Designing a minibinder against 6-carboxy-5,6,7,8-tetrahydropterin synthase

The target was 6-carboxy-5,6,7,8-tetrahydropterin synthase, represented by this sequence: MFRLTIHTAFAAAHNLINYQGDCENLHGHNWKVEVSVTTNELDKAGLGIDFKILKRETNTLLKTLDHKYLNELPPFLEVSPSSENIARYLYHELTKILGSDKVKVEMVTVWESDFAAASYYE

The starting binder had this sequence: DEFEEEVIEAIRKFVDMLIMFVADKSEDFDEEQRKYANRFAKQARKFYRSGDRDDFEILFDAFLEVLDRIDDKETKYYKEEFKEQFEYFYERR

Predicted complex (target, then binder):
Amino acid sequence: MFRLTIHTAFAAAHNLINYQGDCENLHGHNWKVEVSVTTNELDKAGLGIDFKILKRETNTLLKTLDHKYLNELPPFLEVSPSSENIARYLYHELTKILGSDKVKVEMVTVWESDFAAASYYE
Amino acid sequence: DEFEEEVIEAIRKFVDMLIMFVADKSEDFDEEQRKYANRFAKQARKFYRSGDRDDFEILFDAFLEVLDRIDDKETKYYKEEFKEQFEYFYERR
């Protein structure tokens, strides 16, 4: 089994919504994004998936979040745009985009700083 | 009174830029500055939902209240640019 991993990033603003429905302070982050996929199969060139394709599809998805106020975007209108919920959102969207019989999205990690990250996997 | 659809998309991008400008400064905010930043963000959310000309003006006034509480060269340099861009959009149908 092979695991392929890329790193990329996006910048965005958000307010977290507390358990009382109130917004916490406005914050901006440069989220680093790590995407891991797995496969048992290589193509004739010996590739499990082309890193250019993996990076391109991930960055296309991240453009929908990049330089945005996350709270106004559809996935986060009713769900607080925490790092945890961002990681889960990206995992499910990338699974739709990249997933196949041969390739599985294994985990998405988002780093809100150099020292703190949230990961989503199933 | 609402904006035309083609104009509203450009205005939403302008508001995204205002939000990102405040967010980039917000790490160093004290409690008062954070209060004004949160009021601005709240008013921006109202505008994203309504698309109304009045909400756009109110959100921009709230943005200026935040800028008035930021004491740095970048903010002073761009304040007039932001006002000019607001007037450009506000006067469009």

All structures and outcomes were computed rather than measured, so every statement about binding is a prediction from a modeled interface.

The first trial introduced I19V+M20F into the starting binder, which served as the template, and came out far behind in the prediction. In the binder's first helix, Ile19 had rested on target Tyr69, while Met20 lay against target Ala11, Ala12, Ala13 and His67. The variant could not be placed reliably on the target. A rigid ring may have fitted that patch less well than flexible methionine, but the mutations were not tested separately.

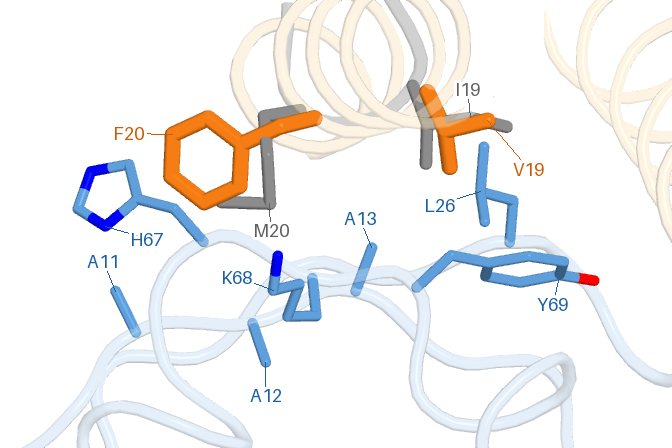
M20F and I19V near target Ala11 to Ala13, His67 and Tyr69, with old side chains in gray, new ones in orange and target residues in blue. These views use one predicted model apiece and draw its polar contacts as dashes; a bond that most other predictions lack is treated as absent in the text.

M20L+V22R+A23R+R34A, the second trial, also finished far behind. Binder Val22 and Ala23 had made nonpolar contact with target Leu26, and Arg34, in the binder's second helix, had leaned on target Asn25. No dependable complex emerged. Putting long, charged arginines beside a leucine was a plausible cause, although the other mutations could have contributed.

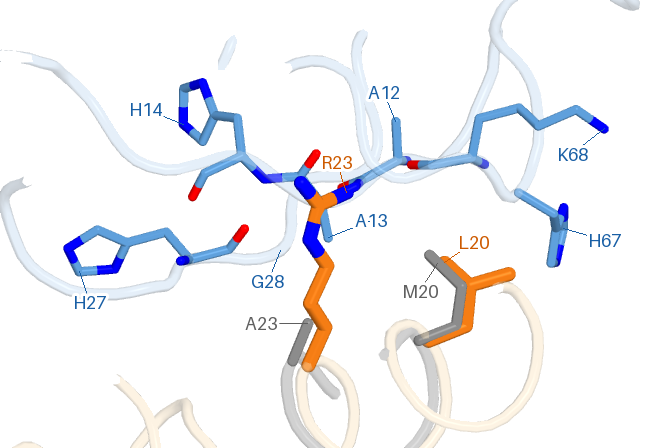
M20L and A23R, overlaid on the template's pose, near target Ala13, His27 and His67.

In the third trial, I19M+A23V+R34L+R45S fell far behind the template. Binder Arg45 had both packed against target Tyr69 and hydrogen-bonded to it, a double role for which serine is probably too short. The side chains facing target Asn25 and Leu26 changed as well, and with the variant's position uncertain, the loss could not be traced to one site.

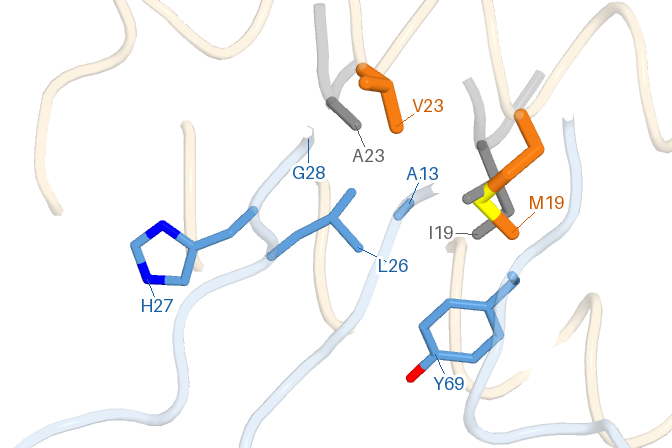
A23V and I19M with target Ala13, Leu26, His27 and Tyr69.

The fourth trial, S26V+R34Q, came out about level, and the template was retained. Binder Ser26 had hydrogen-bonded to the backbone of target Leu26, whereas valine packed on that residue instead. Binder Gln34 preserved the contact with target Asn25 and formed its own bond to the Leu26 backbone, while binder Ala23 lost touch with Leu26. The gains and losses appeared to cancel.

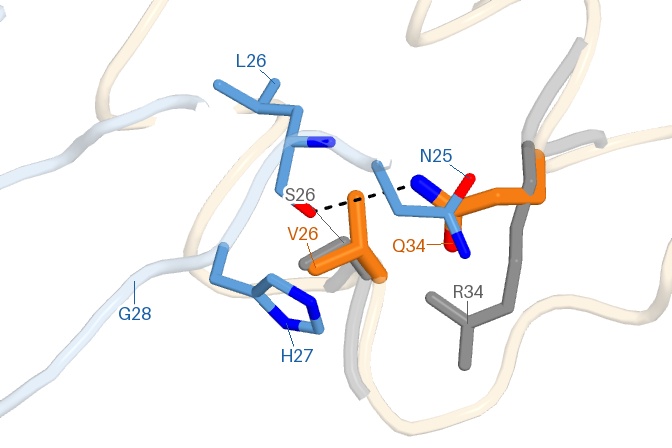
S26V and R34Q beside target Asn25, Leu26 and His27.

With I19A+Y48F, the fifth trial came out ahead in the prediction and became the template. Binder Ala19 still touched target Tyr69, and Phe48, in the second helix, kept the ring contacts with target Tyr69 and Glu72. The gains lay elsewhere: binder Arg12 formed a salt bridge with target Glu72, and binder Asp16 packed against target Lys68 and hydrogen-bonded to the Tyr69 backbone. Trimming one or both side chains may have let these polar groups settle into place.

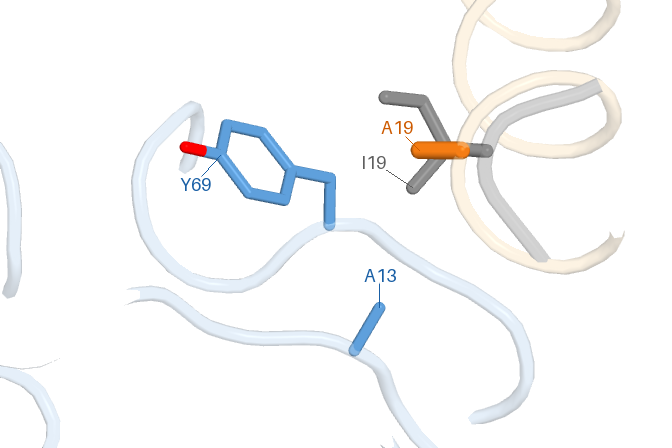
I19A with target Ala13 and Tyr69.

R34L+F48L left the sixth trial far behind the new template. Binder Arg34 had lain against target Asn25, and binder Phe48 against target Tyr69 and Glu72. Leucine offers neither the reach of arginine nor the flat face of phenylalanine, so both contacts may have suffered, though the model gave no trustworthy arrangement in which to check.

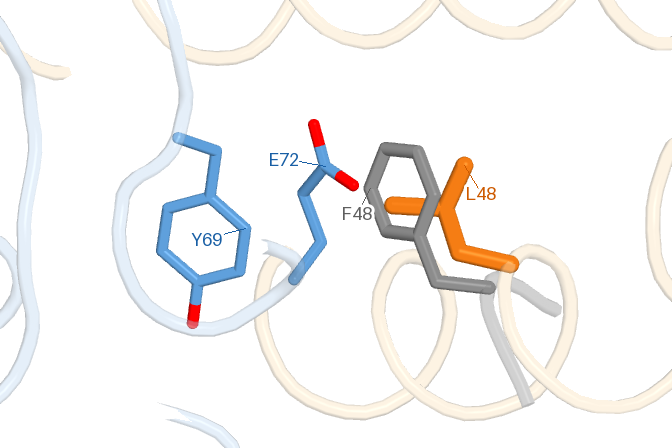
F48L beside target Tyr69 and Glu72.

The seventh trial combined A19V+A23Q+S26H+N38W and trailed by a wide margin. Binder Asn38 had hydrogen-bonded to target Asn25 and the Leu26 backbone, and binder Ala23 sat against target Ala13 and His27 in this template. Every mutation added bulk, and tryptophan could not reproduce the bonding pattern of a small amide. Crowding and lost hydrogen bonds were reasonable explanations, but the new contacts could not be established.

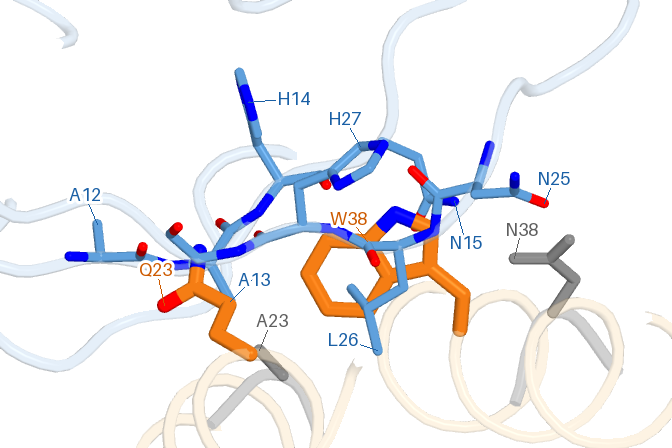
N38W and A23Q, superimposed on the template's pose, with target Ala13, Asn25, Leu26 and His27.

The prediction put the eighth trial, D16S+R45K, far behind. Binder Asp16 had formed a salt bridge with target Lys68, which neutral serine cannot do. Binder Arg45 had stretched across target Cys23, Tyr69 and Asn71, hydrogen-bonding to the tyrosine, and lysine retains its charge without its broad, flat guanidinium group. Either change might explain why no convincing complex was found.

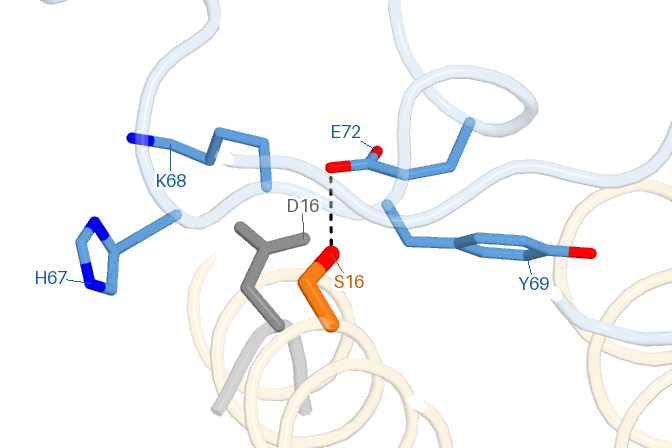
D16S near target Lys68, Tyr69 and Glu72.

In the ninth trial, A19V+R34Q came out ahead, and both mutations were carried forward. Binder Val19 reached target Leu26 as well as Tyr69, while binder Gln34 stayed on target Asn25 and added a hydrogen bond to the Leu26 backbone. These gains apparently outweighed the loss of binder Ser26's bond to that backbone and of a salt bridge between binder Arg49 and target Glu78. Valine was evidently acceptable at position 19 here, which cast suspicion on its companions in the first and seventh trials.

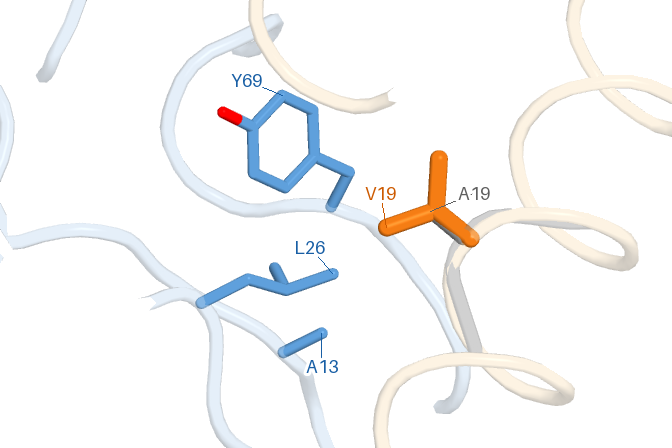
A19V with target Ala13, Leu26 and Tyr69.

The tenth trial, A23I+F48L, ended far behind the updated template. Isoleucine put a branched side chain where only the methyl group of binder Ala23 had met target Ala13 and His27, and leucine again removed the ring facing target Tyr69 and Glu72. The binder's placement was unresolved, but too much volume at one site and too little surface at the other would fit the result.

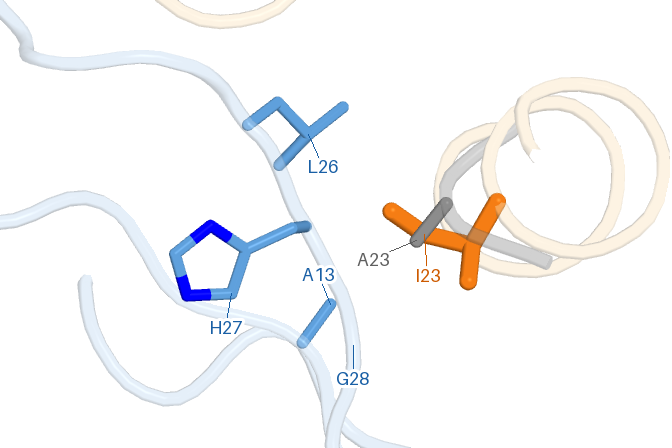
A23I near target Ala13, Leu26, His27 and Gly28.

M20I+A23S+S26N+A37F placed the eleventh trial far behind as well. Isoleucine branches close to the backbone and may not have followed binder Met20 across target Ala11 to Ala13 and His67. Serine made binder position 23 polar, while binder Ser26 and Ala37, which had only grazed target Leu26, both grew larger. Without a reliable model of the complex, these effects could not be disentangled.

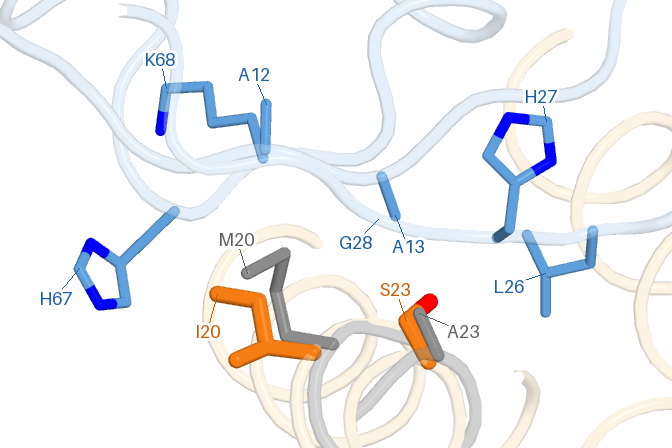
M20I and A23S, laid over the template's pose, with target Ala12, Ala13, His27 and His67.

For V19Y+R45L, the twelfth trial, the prediction was again far behind the template. Binder Val19 had fitted against target Leu26 and Tyr69, where tyrosine might have been too large. Binder Arg45 had hydrogen-bonded to target Asn15 and Tyr69, which a leucine side chain cannot do. The variant had no well-defined position on the target.

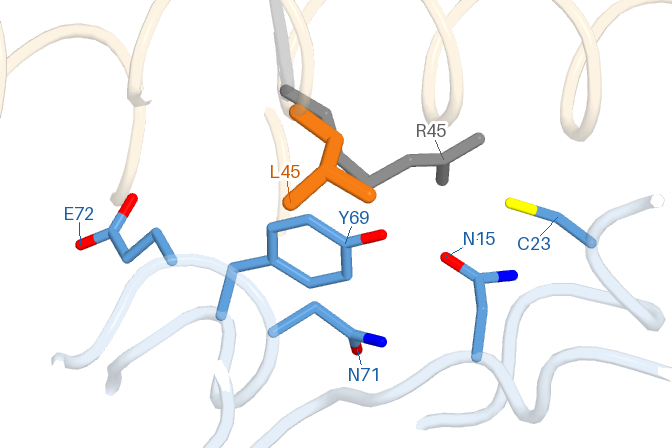
R45L among target Asn15, Cys23, Tyr69 and Asn71.

The thirteenth trial introduced E5Q+S26V+Q34M+L64E and came out ahead in the prediction, giving a new template. Binder Val26 packed on target Leu26, which serine had merely brushed, and binder Met34 kept the contact with target Asn25 while giving up glutamine's hydrogen bond. Binder Val19 and Ala41 lost contact with target Leu26, as did binder Ala23 with target His27. Binder positions 5 and 64 had no lasting contact with the target before or after. The new nonpolar packing may have helped, but the contacts did not fully explain the gain.

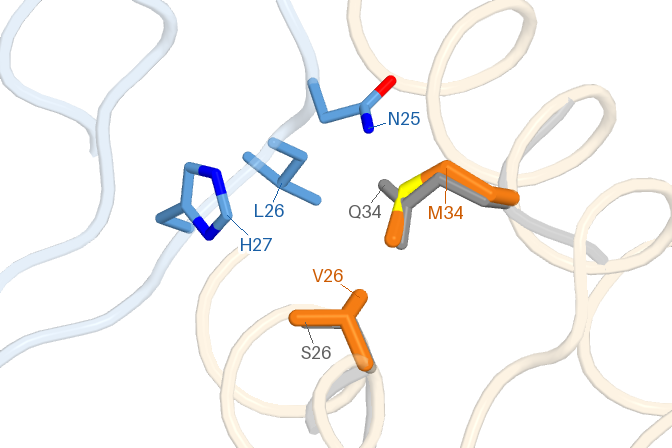
Q34M and S26V beside target Asn25, Leu26 and His27.

R12K+V26E+M34L+R49H, the fourteenth trial, dropped far behind. Binder Arg12 had paired with target Glu72, while binder Arg49, once more paired with target Glu78 in this template, had also hydrogen-bonded to the backbone of target Leu77. Neither replacement held a steady contact. Binder Glu26 packed on target Leu26 and His27, bringing charge beside a nonpolar side chain, and binder Leu34 scarcely reached target Asn25. The lost salt bridges probably contributed, and a new hydrogen bond from binder Arg45 to target Asn15 did not compensate.

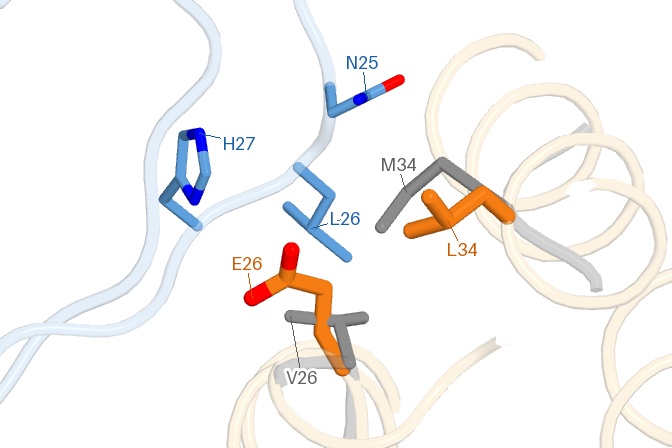
V26E and M34L with target Asn25, Leu26 and His27.

In the fifteenth trial, A23R+R45A came out far behind. Binder Ala23, now against target Leu26, became large and charged, while position 45 lost the side chain that had spanned target Cys23, Tyr69 and Asn71. The model settled on no credible complex, plausibly because one site was overfilled and the other emptied.

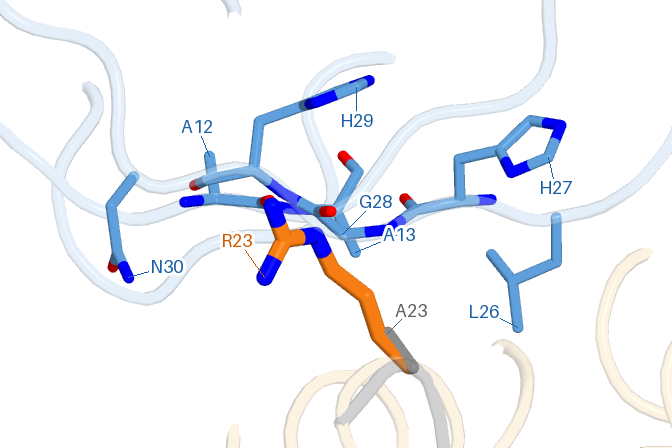
A23R, overlaid on the template's pose, near target Ala13, Leu26, His27 and Gly28.

The sixteenth trial, M20I+A37I+N38T+F48I, likewise lagged far behind the template. All the new residues branch next to the backbone, a shape that helices tend to disfavor. They also replaced the binder's methionine on the target's alanine patch, its amide bonded to target Asn25 and Leu26, and its ring on target Tyr69. Any of these changes could have mattered, and the variant's contacts remained undetermined.

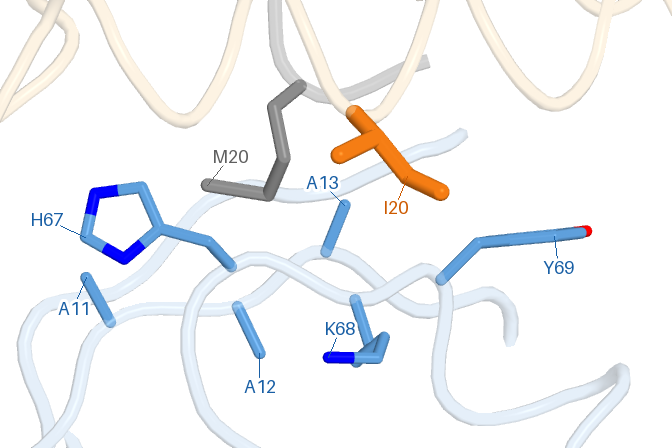
M20I with target Ala11, Ala12, Ala13 and His67.

With D16E+A23K, the seventeenth trial landed far behind in the prediction. Glutamate kept the charge of binder Asp16, but its extra length may have disturbed the bonds to target Lys68 and Tyr69 or increased repulsion from nearby target Glu72. Lysine, like arginine before it, put a long charged chain where binder Ala23 had met target Leu26. No secure placement was available to distinguish these possibilities.

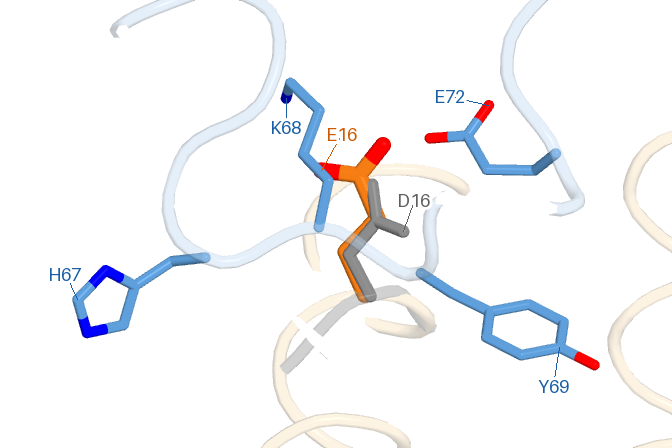
D16E, superimposed on the template's pose, with target Lys68, Tyr69 and Glu72.

D1S+M20F+D28G+D30T, the eighteenth trial, came out behind. Only position 20 steadily touched the target, where phenylalanine kept methionine's contacts with target Ala11, Ala12 and His67 but lost Ala13. Binder Ala23, Ala41 and Arg45 gained contacts with target Ala13, Leu26 and Asn15, respectively, without making up the difference. A poorer fit of the ring would agree with the first trial, although the other mutations, including a glycine in the first helix, may also have carried a cost.

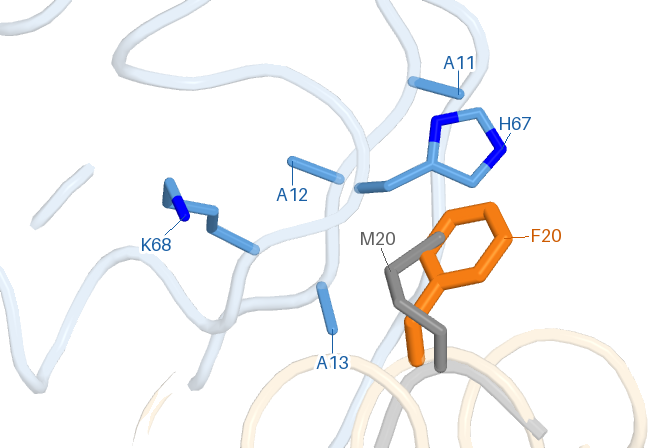
M20F beside target Ala11, Ala12, Ala13 and His67.

The best design overall was the template from the thirteenth trial, which came out far ahead of the starting binder in the prediction and had a confidently modeled interface. It carried E5Q+I19V+S26V+R34M+Y48F+L64E and had this sequence: DEFEQEVIEAIRKFVDMLVMFVADKVEDFDEEQMKYANRFAKQARKFFRSGDRDDFEILFDAFEEVLDRIDDKETKYYKEEFKEQFEYFYERR

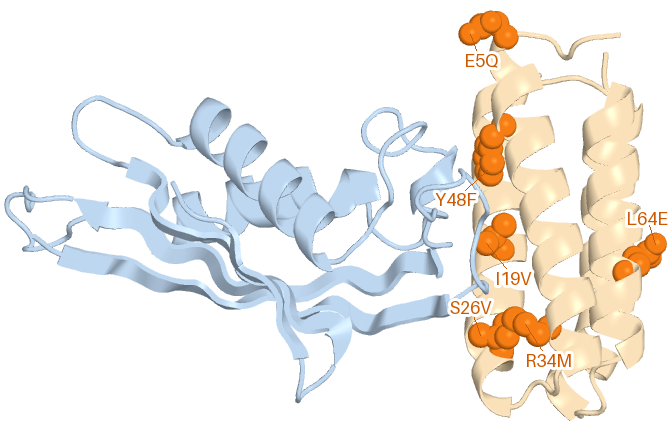
The whole final complex, with the target in pale blue, the binder in pale orange and side chains that differ from the start as orange spheres.

Against this target, the predictions favored compact nonpolar side chains along the binder's first helix. Val19 met target Tyr69, flexible Met20 covered target Ala11 to Ala13 and His67, and binder Val22, Ala23 and Val26 gathered around target Leu26. On the second helix, they favored Asn38 for hydrogen bonds to target Asn25 and the Leu26 backbone, Arg45 for packing and hydrogen bonding at target Tyr69, and an aromatic ring at position 48 against target Tyr69 and Glu72. Binder position 34 accepted methionine, glutamine or arginine beside target Asn25. Complementary charges completed the interface, with binder Arg12, Asp16 and Arg49 paired with target Glu72, Lys68 and Glu78, respectively.

The predictions disfavored every variant that enlarged binder Ala23, replaced Met20, Asn38 or Arg45, removed the ring at position 48, put leucine at position 34 or altered the salt-bridging residues, even when charge was conserved. Because mutations always came in groups, these were patterns across trials, and the cost of any single change remained an inference. The designs that came out ahead kept those anchors and adjusted the side chains around them.